Q: The target is an ABC transporter substrate-binding protein from Sphingomonadales.

Target sequence: MRSFRIMLTLASLALLGATSPPSAPRRIVSLNLCADQLLVGLADRSQIVALTEWARDPELSAVATQARAIAFTHRSAEEVMALRPDLVIGAPFQTRAVLAPLKAQGLKLLDLPWSQDVVAIEAAITTMAAAVGHPERGVRMIAQMRRALAAVGPPPGRGRVAAYYQRQGYLTGTGTLVDDMFRRVGLVNLAGRLGRPALSQLSLEEMALARPDFLILESGTRAVADRGTAALHHPLLDTAIPAARHLYIEQAQTVCGSPAFADAVASLAAQIRAVDRREGLRGR

Starting binder sequence: MEEEIEELAHDIMFGSLTGFEEPFEGFNEEDWKYLLGLAEVLAGNNKKFQKIAEKVYEIYLKKKK

Computed backbone of the complex, before any changes:
Amino acid sequence: MRSFRIMLTLASLALLGATSPPSAPRRIVSLNLCADQLLVGLADRSQIVALTEWARDPELSAVATQARAIAFTHRSAEEVMALRPDLVIGAPFQTRAVLAPLKAQGLKLLDLPWSQDVVAIEAAITTMAAAVGHPERGVRMIAQMRRALAAVGPPPGRGRVAAYYQRQGYLTGTGTLVDDMFRRVGLVNLAGRLGRPALSQLSLEEMALARPDFLILESGTRAVADRGTAALHHPLLDTAIPAARHLYIEQAQTVCGSPAFADAVASLAAQIRAVDRREGLRGR
Amino acid sequence: MEEEIEELAHDIMFGSLTGFEEPFEGFNEEDWKYLLGLAEVLAGNNKKFQKIAEKVYEIYLKKKK
Repeated sequence: MRSFRIMLTLASLALLGATSPPSAPRRIVSLNLCADQLLVGLADRSQIVALTEWARDPELSAVATQARAIAFTHRSAEEVMALRPDLVIGAPFQTRAVLAPLKAQGLKLLDLPWSQDVVAIEAAITTMAAAVGHPERGVRMIAQMRRALAAVGPPPGRGRVAAYYQRQGYLTGTGTLVDDMFRRVGLVNLAGRLGRPALSQLSLEEMALARPDFLILESGTRAVADRGTAALHHPLLDTAIPAARHLYIEQAQTVCGSPAFADAVASLAAQIRAVDRREGLRGR
Repeated sequence: MEEEIEELAHDIMFGSLTGFEEPFEGFNEEDWKYLLGLAEVLAGNNKKFQKIAEKVYEIYLKKKK
């Protein structure tokens, strides 16, 4: 008689313990490439209804391999509404008004601000991990990124001057993710030395006169020859900054704030060390 | 406000391609130059995103009459 009551109580607790938290989203749609970079590692696959179509492009996305198994959207408001999401991440401002009726039905919207350094990346990871119902995965993702950054070892830059020089002569300044990368590898940003803002332009002649120790280029620059890259391929640039001191970063690792930033830091550090080994051997 | 323009650039380039003209109300020449520069560097050498940046430039040209 008392044993049957105990058995019923245990059965009731087991049933309660089997239910999912009611706050966890079940139908997540990502509308932003940079949201895709985090979501794939934080949500269960079953929670993700769609990513952007760009998540599977290895030139832009550090999660391209994982994203190939996940449905994507072209991000029209009609398509998004038809997916019946309960969480939309990275909605552009013009889509938010169209999604407003779904908010009355329980749709949540999560904005993902632009990440300009590792602290901002960690905040974005924490925010998204909580929003998808897996805060412990955010803690692990941050810990893994911090370990990867620590494994880069002593910064090889030694205070040498570098410039991230881009299409149309654009120069990346301070307060940017690439500037944070430069600090982490021990480089001084030429743009900061010149008092330039977060984004400016430097003519080919100005860059040649500045003579940074390293020229940093987006890796696609090697394969693209057009009007936008003309200054980047000009022989004057090679005369001023030898090609052996041209270093490359991947857009997929740097265009968004994600754990792939640690891979970009490691790659840049390795390239600096390779230059130093080559020049030390030459000096013998 | 430069932070607002940075967020707008990321929304345009990495988000939706729907109607851009309304978010540019009150842009001065400096705001446009910053947005166009951000669009160029965010597009990088990717042809799909370069087409998006070209659309932003076309809107700028129409408004600059």

A: All structures and binding effects here are computed rather than measured, and they may be mistaken.

Q: Does changing the binder's L to E at position 8, F to M at 14, G to I at 37 and G to N at 44 make it better or worse?

A: Far worse, by prediction, with no reliable placement on the target. In the starting design, F14 of the first helix rests against the target's L33, C34 and V255, and its backbone hydrogen-bonds to that of L33. Methionine may fill this site poorly, and replacing the glycines may crowd the interface, but the effects can't be separated. The starting design remains the template.

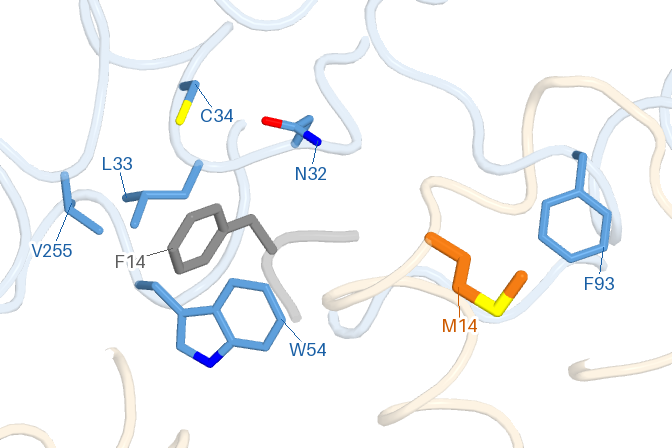
F to M at position 14, overlaid on the template's pose near target L33, C34 and V255, with the old side chain gray, the new one orange and target residues blue. Throughout, dashed lines are the polar contacts of just the one model drawn; the description keeps to bonds found in a majority of the models.

Q: Are H to W at position 10, G to R at 37, E to L at 40 and L to V at 42 expected to enhance or reduce affinity?

A: They are expected to reduce it sharply, again leaving no dependable pose. The template's H10 hydrogen-bonds to the target's W114, and its E40, in the third helix, forms a salt bridge with the target's R167. Leucine cannot supply that charge, and the new arginine might repel R167.

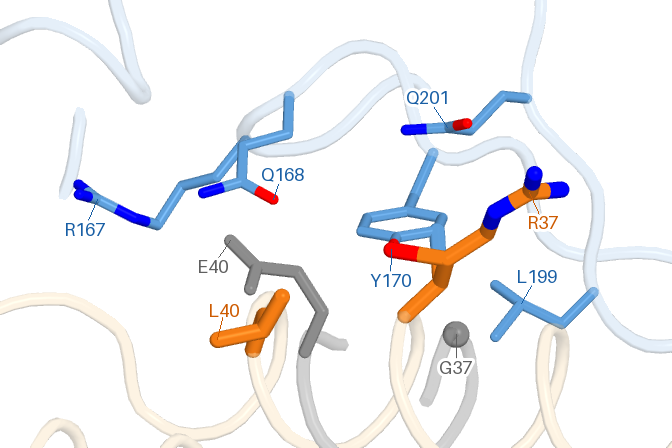
E to L at position 40 and G to R at 37, with target R167, Q168, Y170 and L199.

Q: Better, worse or tie: E to D at position 7, F to W at 14, L to A at 17 and N to G at 46?

A: Much worse in the prediction, and the binding geometry is uncertain. The template's E7 hydrogen-bonds to the backbone of target W114, and N46 lies against target L60. Aspartate may be too short, glycine offers no side chain, and tryptophan may overfill the F14 site.

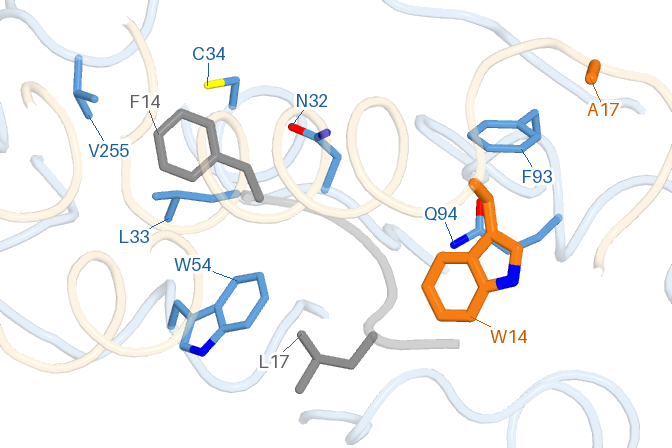
F to W at position 14 and L to A at 17, overlaid on the template's pose near target L33, C34, W54 and V255.

Q: Do F to Q at position 49 and Q to R at 50 help or hurt?

A: They are predicted to help, and this mutant becomes the template. In the fourth helix, F49 lies against the target's L33, W54 and L60. Glutamine gives up L33 but keeps the others and hydrogen-bonds to W54. Position 50 goes from grazing target R167 to lying along it and forming a salt bridge with target D226. The new polar bonds may outweigh the repulsion between the arginines.

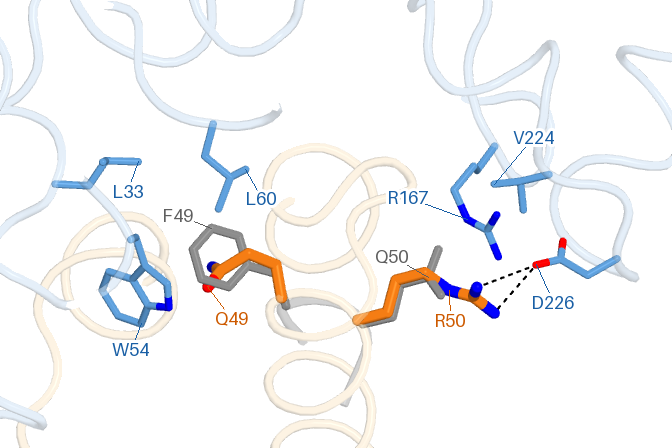
F to Q at position 49 and Q to R at 50, with target W54, L60, R167 and D226.

Q: Is the binder better or worse with F to E at position 14 and A to Q at 43?

A: It is predicted to be far worse, and no trustworthy pose emerges. A43 only brushes the target's Q251, while F14 covers its L33 and V255. Putting a charge against that nonpolar patch is the likelier problem.

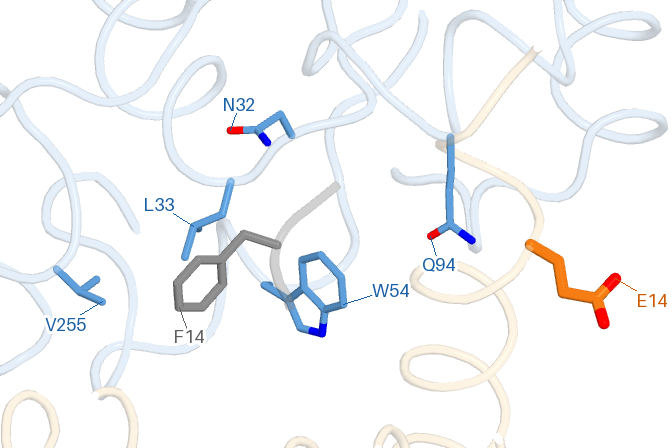
F to E at position 14, overlaid on the template's pose near target L33, W54 and V255.

Q: What should E to K at position 2, E to Q at 7, P to F at 23 and N to H at 46 do to affinity?

A: They are expected to enhance it, making this the new template. Position 7, by now only skimming target W114, gains a hydrogen bond to its backbone and contact with the target's P92, F93 and P113. In the second helix, F23 trades proline's contact with target Q94 for F93 and A97, a good setting for an aromatic ring. H46 keeps the hydrogen bond to target D57 and lies against E59 and L60, though it no longer bonds to E59. Position 2 stays clear of the target. No single change can take the credit.

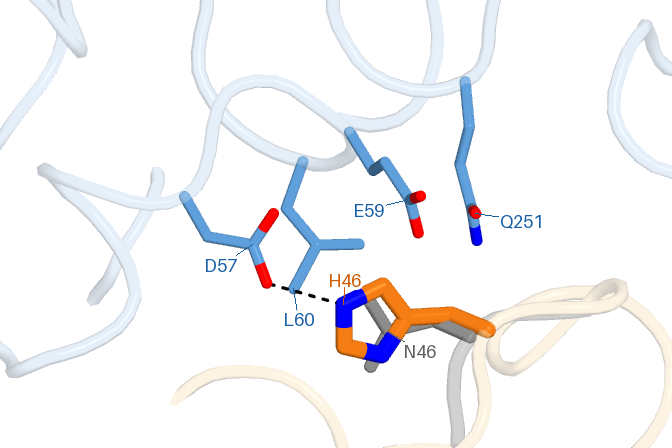
N to H at position 46, with target D57, E59 and L60.

Q: How would you tag G to S at positions 15 and 37: better, worse or tie?

A: A predicted tie, so the template stays. S15 exchanges glycine's backbone bond to target R75 for hydrogen bonds to N32 and Q94. S37 bonds to target Y170, which glycine merely grazes. Small polar side chains seem to fit, but extra bonds need not bring a gain.

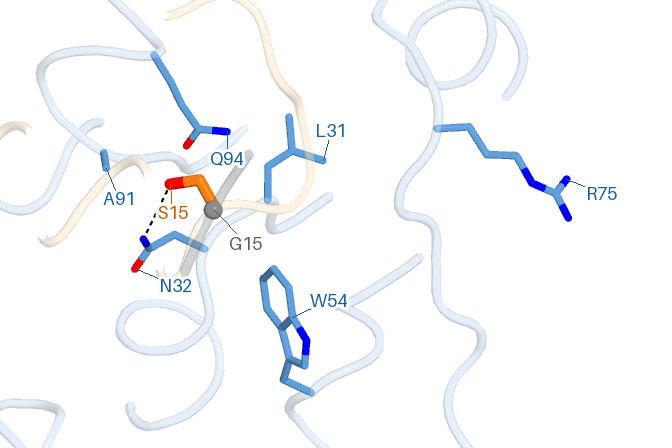
G to S at position 15, with target N32, R75 and Q94.

Q: Do H to Q at position 10, F to Y at 20, L to Y at 38 and H to N at 46 help or hurt?

A: Neither, in the model, and they are not kept. Q10 stays against target W114 but swaps histidine's hydrogen bonds for one to N32. Y20 keeps the target's F93 and Q94 and adds V98, while Y38 keeps L199 and adds W114. N46 bonds to target D57 and E59. This hints that histidine at 46 is not essential to the earlier gain.

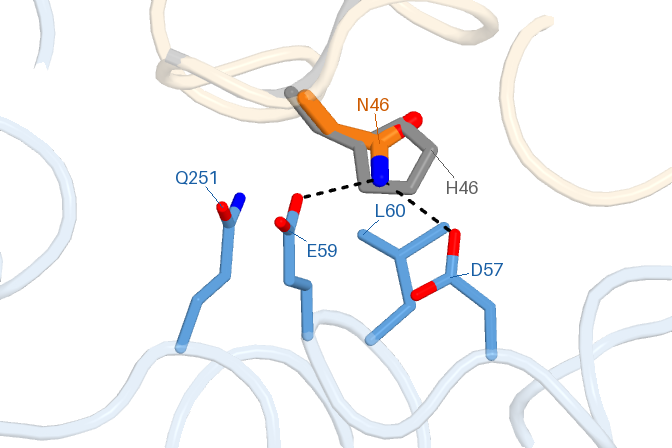
H to N at position 46, with target D57, E59 and L60.

Q: Is the binder better or worse with M to F at position 13, F to H at 20, E to A at 40 and L to R at 42?

A: Worse, as predicted. A40 still touches target Y170 but loses the salt bridge to R167 and the hydrogen bond to Q168. R42 keeps its backbone bond to target Q251 but leaves W114, and H20 moves from the target's F93 and Q94 to P92. Position 13 remains marginal. Both charge pairing and nonpolar contact appear to suffer.

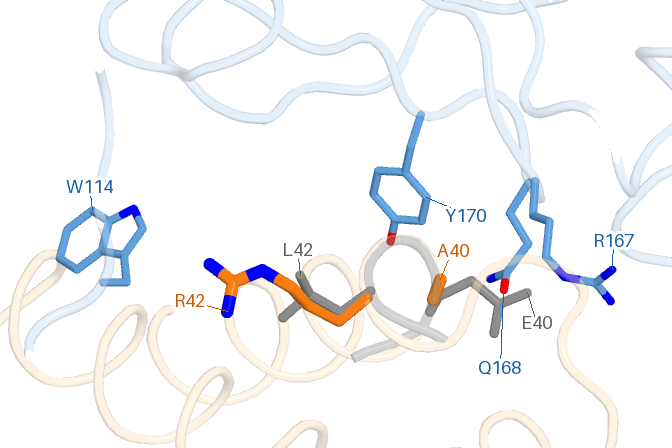
E to A at position 40 and L to R at 42, with target W114, R167, Q168 and Y170.

Q: Should M to Y at position 13 and G to I at 15 raise or lower affinity?

A: They are expected to lower it greatly. Y13 loses methionine's faint contact with target W54. I15 touches target P92 instead of bonding to R75, and the binder's Q7 loses the target's P92, F93 and P113. The serine mutant also lacks the R75 bond yet ties, so bulk displacing the first helix is a more plausible explanation.

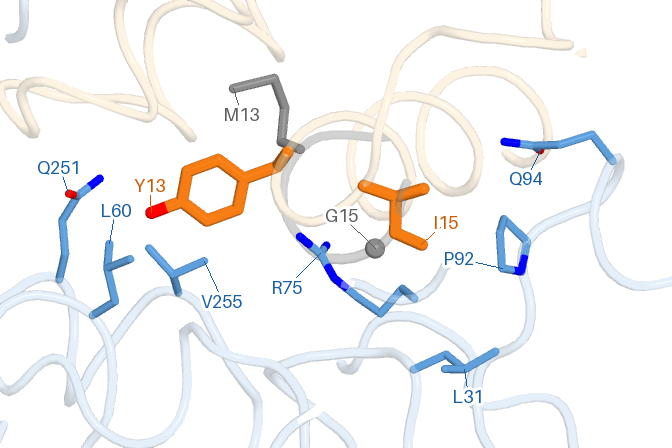
G to I at position 15 and M to Y at 13, with target R75, P92, Q94 and V255.

Q: Better, worse or tie for L to Q at position 8, M to K at 13, F to I at 20 and L to F at 42?

A: Far worse, computationally. L8 and F20 both lie against the target's F93, whereas Q8 hardly reaches it and I20 leaves it. F42 keeps target W114 but loses the backbone bond to Q251, and K13 makes only glancing contacts. The binder's Q7 also leaves F93, so uncovering that ring may be costly.

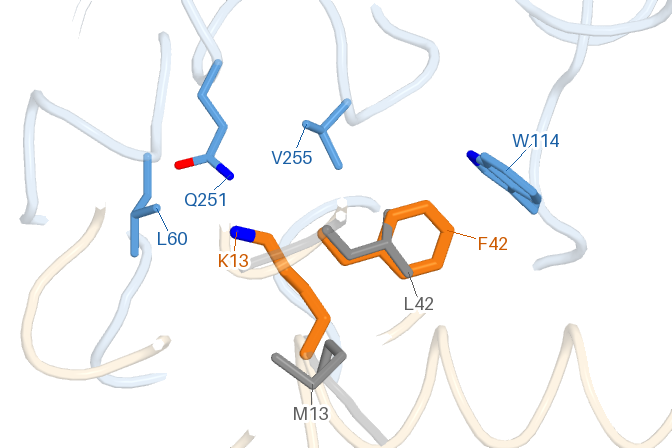
L to F at position 42 and M to K at 13, with target L60, W114, Q251 and V255.

Q: Does pairing E to F at position 6 with A to I at 43 help or hurt?

A: It is predicted to hurt. F6 settles against the target's W114, T176 and A198, where glutamate makes little contact. However, I43 loses the backbone bond to target Q251, and the binder's L42 leaves W114. The branched isoleucine may disturb the end of the third helix, though F6 could also be responsible.

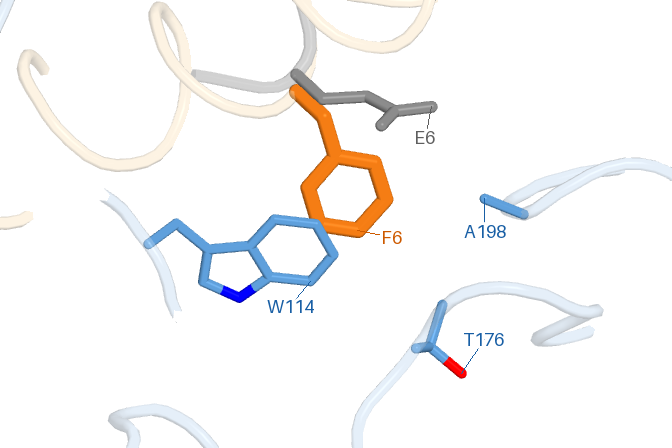
E to F at position 6, with target W114, T176 and A198.

Q: Do Q to L at position 7, F to M at 20, F to V at 23 and A to K at 43 give a better or a worse binder?

A: A much worse one is predicted, with a shifted pose. K43 adds salt bridges to the target's E59 and E218. But L7 loses glutamine's contacts, V23 leaves the target's F93 and A97, and M20 retains F93 without Q94. The binder's H10 also leaves target W114. The new charge pairs apparently cannot offset these losses.

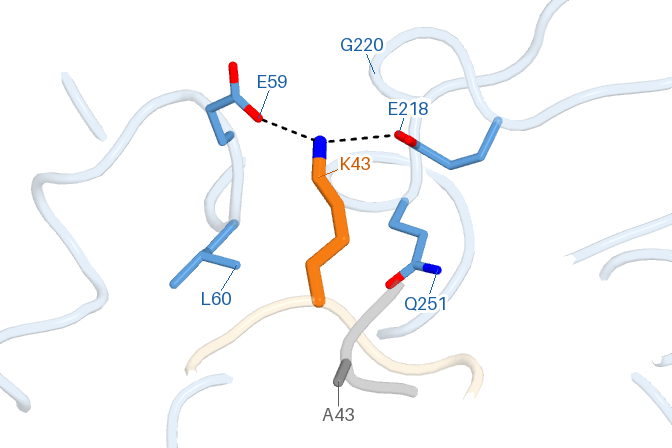
A to K at position 43, with target E59, E218 and Q251.

Q: Are Q to A at position 7, L to Q at 8, V to A at 41 and I to E at 52 affinity-enhancing or affinity-reducing?

A: Reducing is the expectation. Positions 7 and 8 lose their hold on the target, including F93. V41 nestles among the target's Q166, Y170 and L199, which alanine is probably too small to cover. E52 still touches target W54, though a charge likely suits that ring less than isoleucine does.

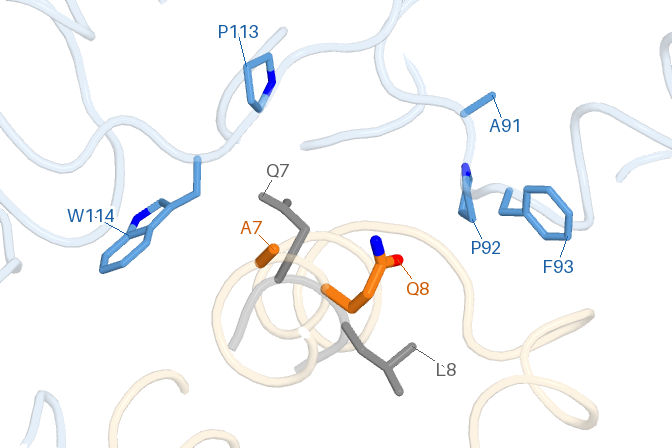
Q to A at position 7 and L to Q at 8, with target P92, F93, P113 and W114.

Q: Which tag fits L to K at position 8, H to N at 10, L to I at 38 and E to G at 40: better, worse or tie?

A: Worse, by prediction. K8 leaves target F93, and G40 loses all of glutamate's contacts, including the R167 salt bridge. N10 bonds to target N32 in place of W114 and V255, while I38 keeps L199 and adds W114. Those contacts resemble the ones in an earlier tie, which points toward positions 8 and 40.

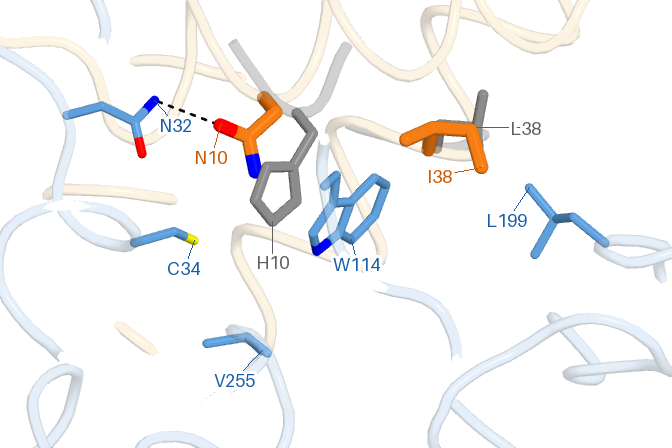
H to N at position 10 and L to I at 38, with target N32, W114, L199 and V255.

Q: Do G to F at position 19 and H to F at 46 help or hurt?

A: They hurt in the model. G19 skims target A97, while F19 finds no stable partner. F46 touches the target's E59, L60, E218 and Q251 but cannot hydrogen-bond to D57 as histidine and asparagine do. This acidic patch probably prefers a donor, although the binder's Q7 and L8 also slip off target F93.

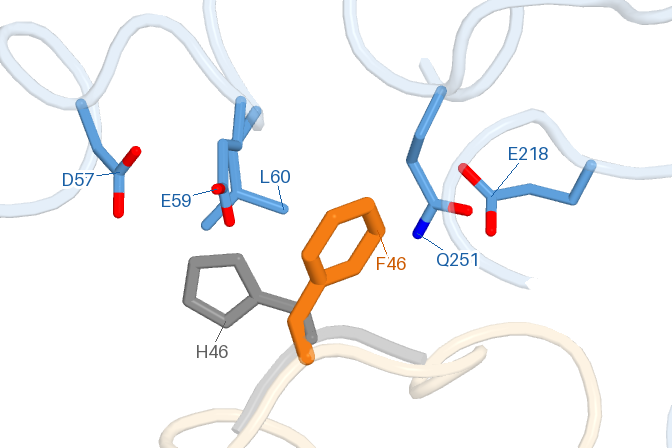
H to F at position 46, with target D57, E59, L60, E218 and Q251.

Q: Is the binder better or worse with Q to S at position 7 and G to Y at 44?

A: Far worse is the prediction. S7 retains none of glutamine's contacts, presumably for lack of reach. Y44 presses against the target's E218, Q251 and V255, where glycine makes only light contact, and the binder's H10 loses its bond to V255. The large ring may wedge the partners apart.

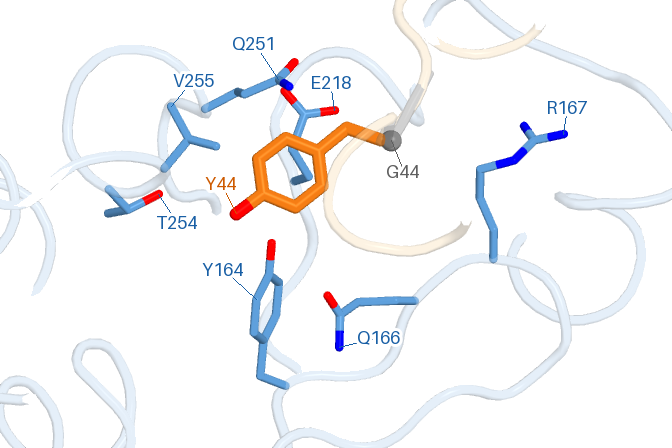
G to Y at position 44, with target R167, E218, Q251 and V255.

Q: Which design comes out best overall?

A: The current template, which is predicted to bind better than the start and has a confidently modelled interface. It carries E to K at position 2, E to Q at 7, P to F at 23, N to H at 46, F to Q at 49 and Q to R at 50.

Final binder sequence: MKEEIEQLAHDIMFGSLTGFEEFFEGFNEEDWKYLLGLAEVLAGNHKKQRKIAEKVYEIYLKKKK

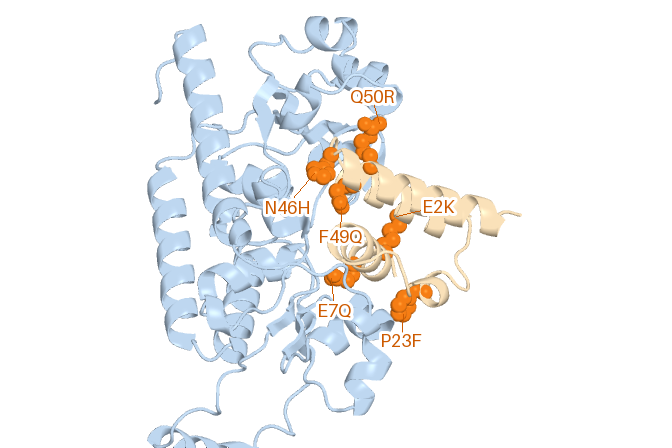
The final complex, with the target pale blue, the binder pale orange and side chains that differ from the start as orange spheres.

Q: What does this target want from a binder?

A: The predictions favor nonpolar cover for the target's F93 from binder L8, F20 and F23, with glutamine at 7 reaching the backbone of target W114. They favor phenylalanine at 14 against target L33 and V255, and hydrophobic residues at 38, 41 and 42 around target Y170, L199 and W114.

On the polar side, they favor glutamate at 40 for target R167 and a hydrogen-bonding residue at 10 beside W114. The binder's N45 bonds to the target's R167, E218 and T221, though it is never varied. Histidine or asparagine at 46 suits target D57, and glutamine at 49 with arginine at 50 suits the region around target W54 and R167.

The predictions disfavor mutants that replace F14, shorten position 7, put polar residues at 8, remove the charge at 40, or add bulk at 15, 37, 43 or 44. Since the changes all come in groups, each preference is an inference.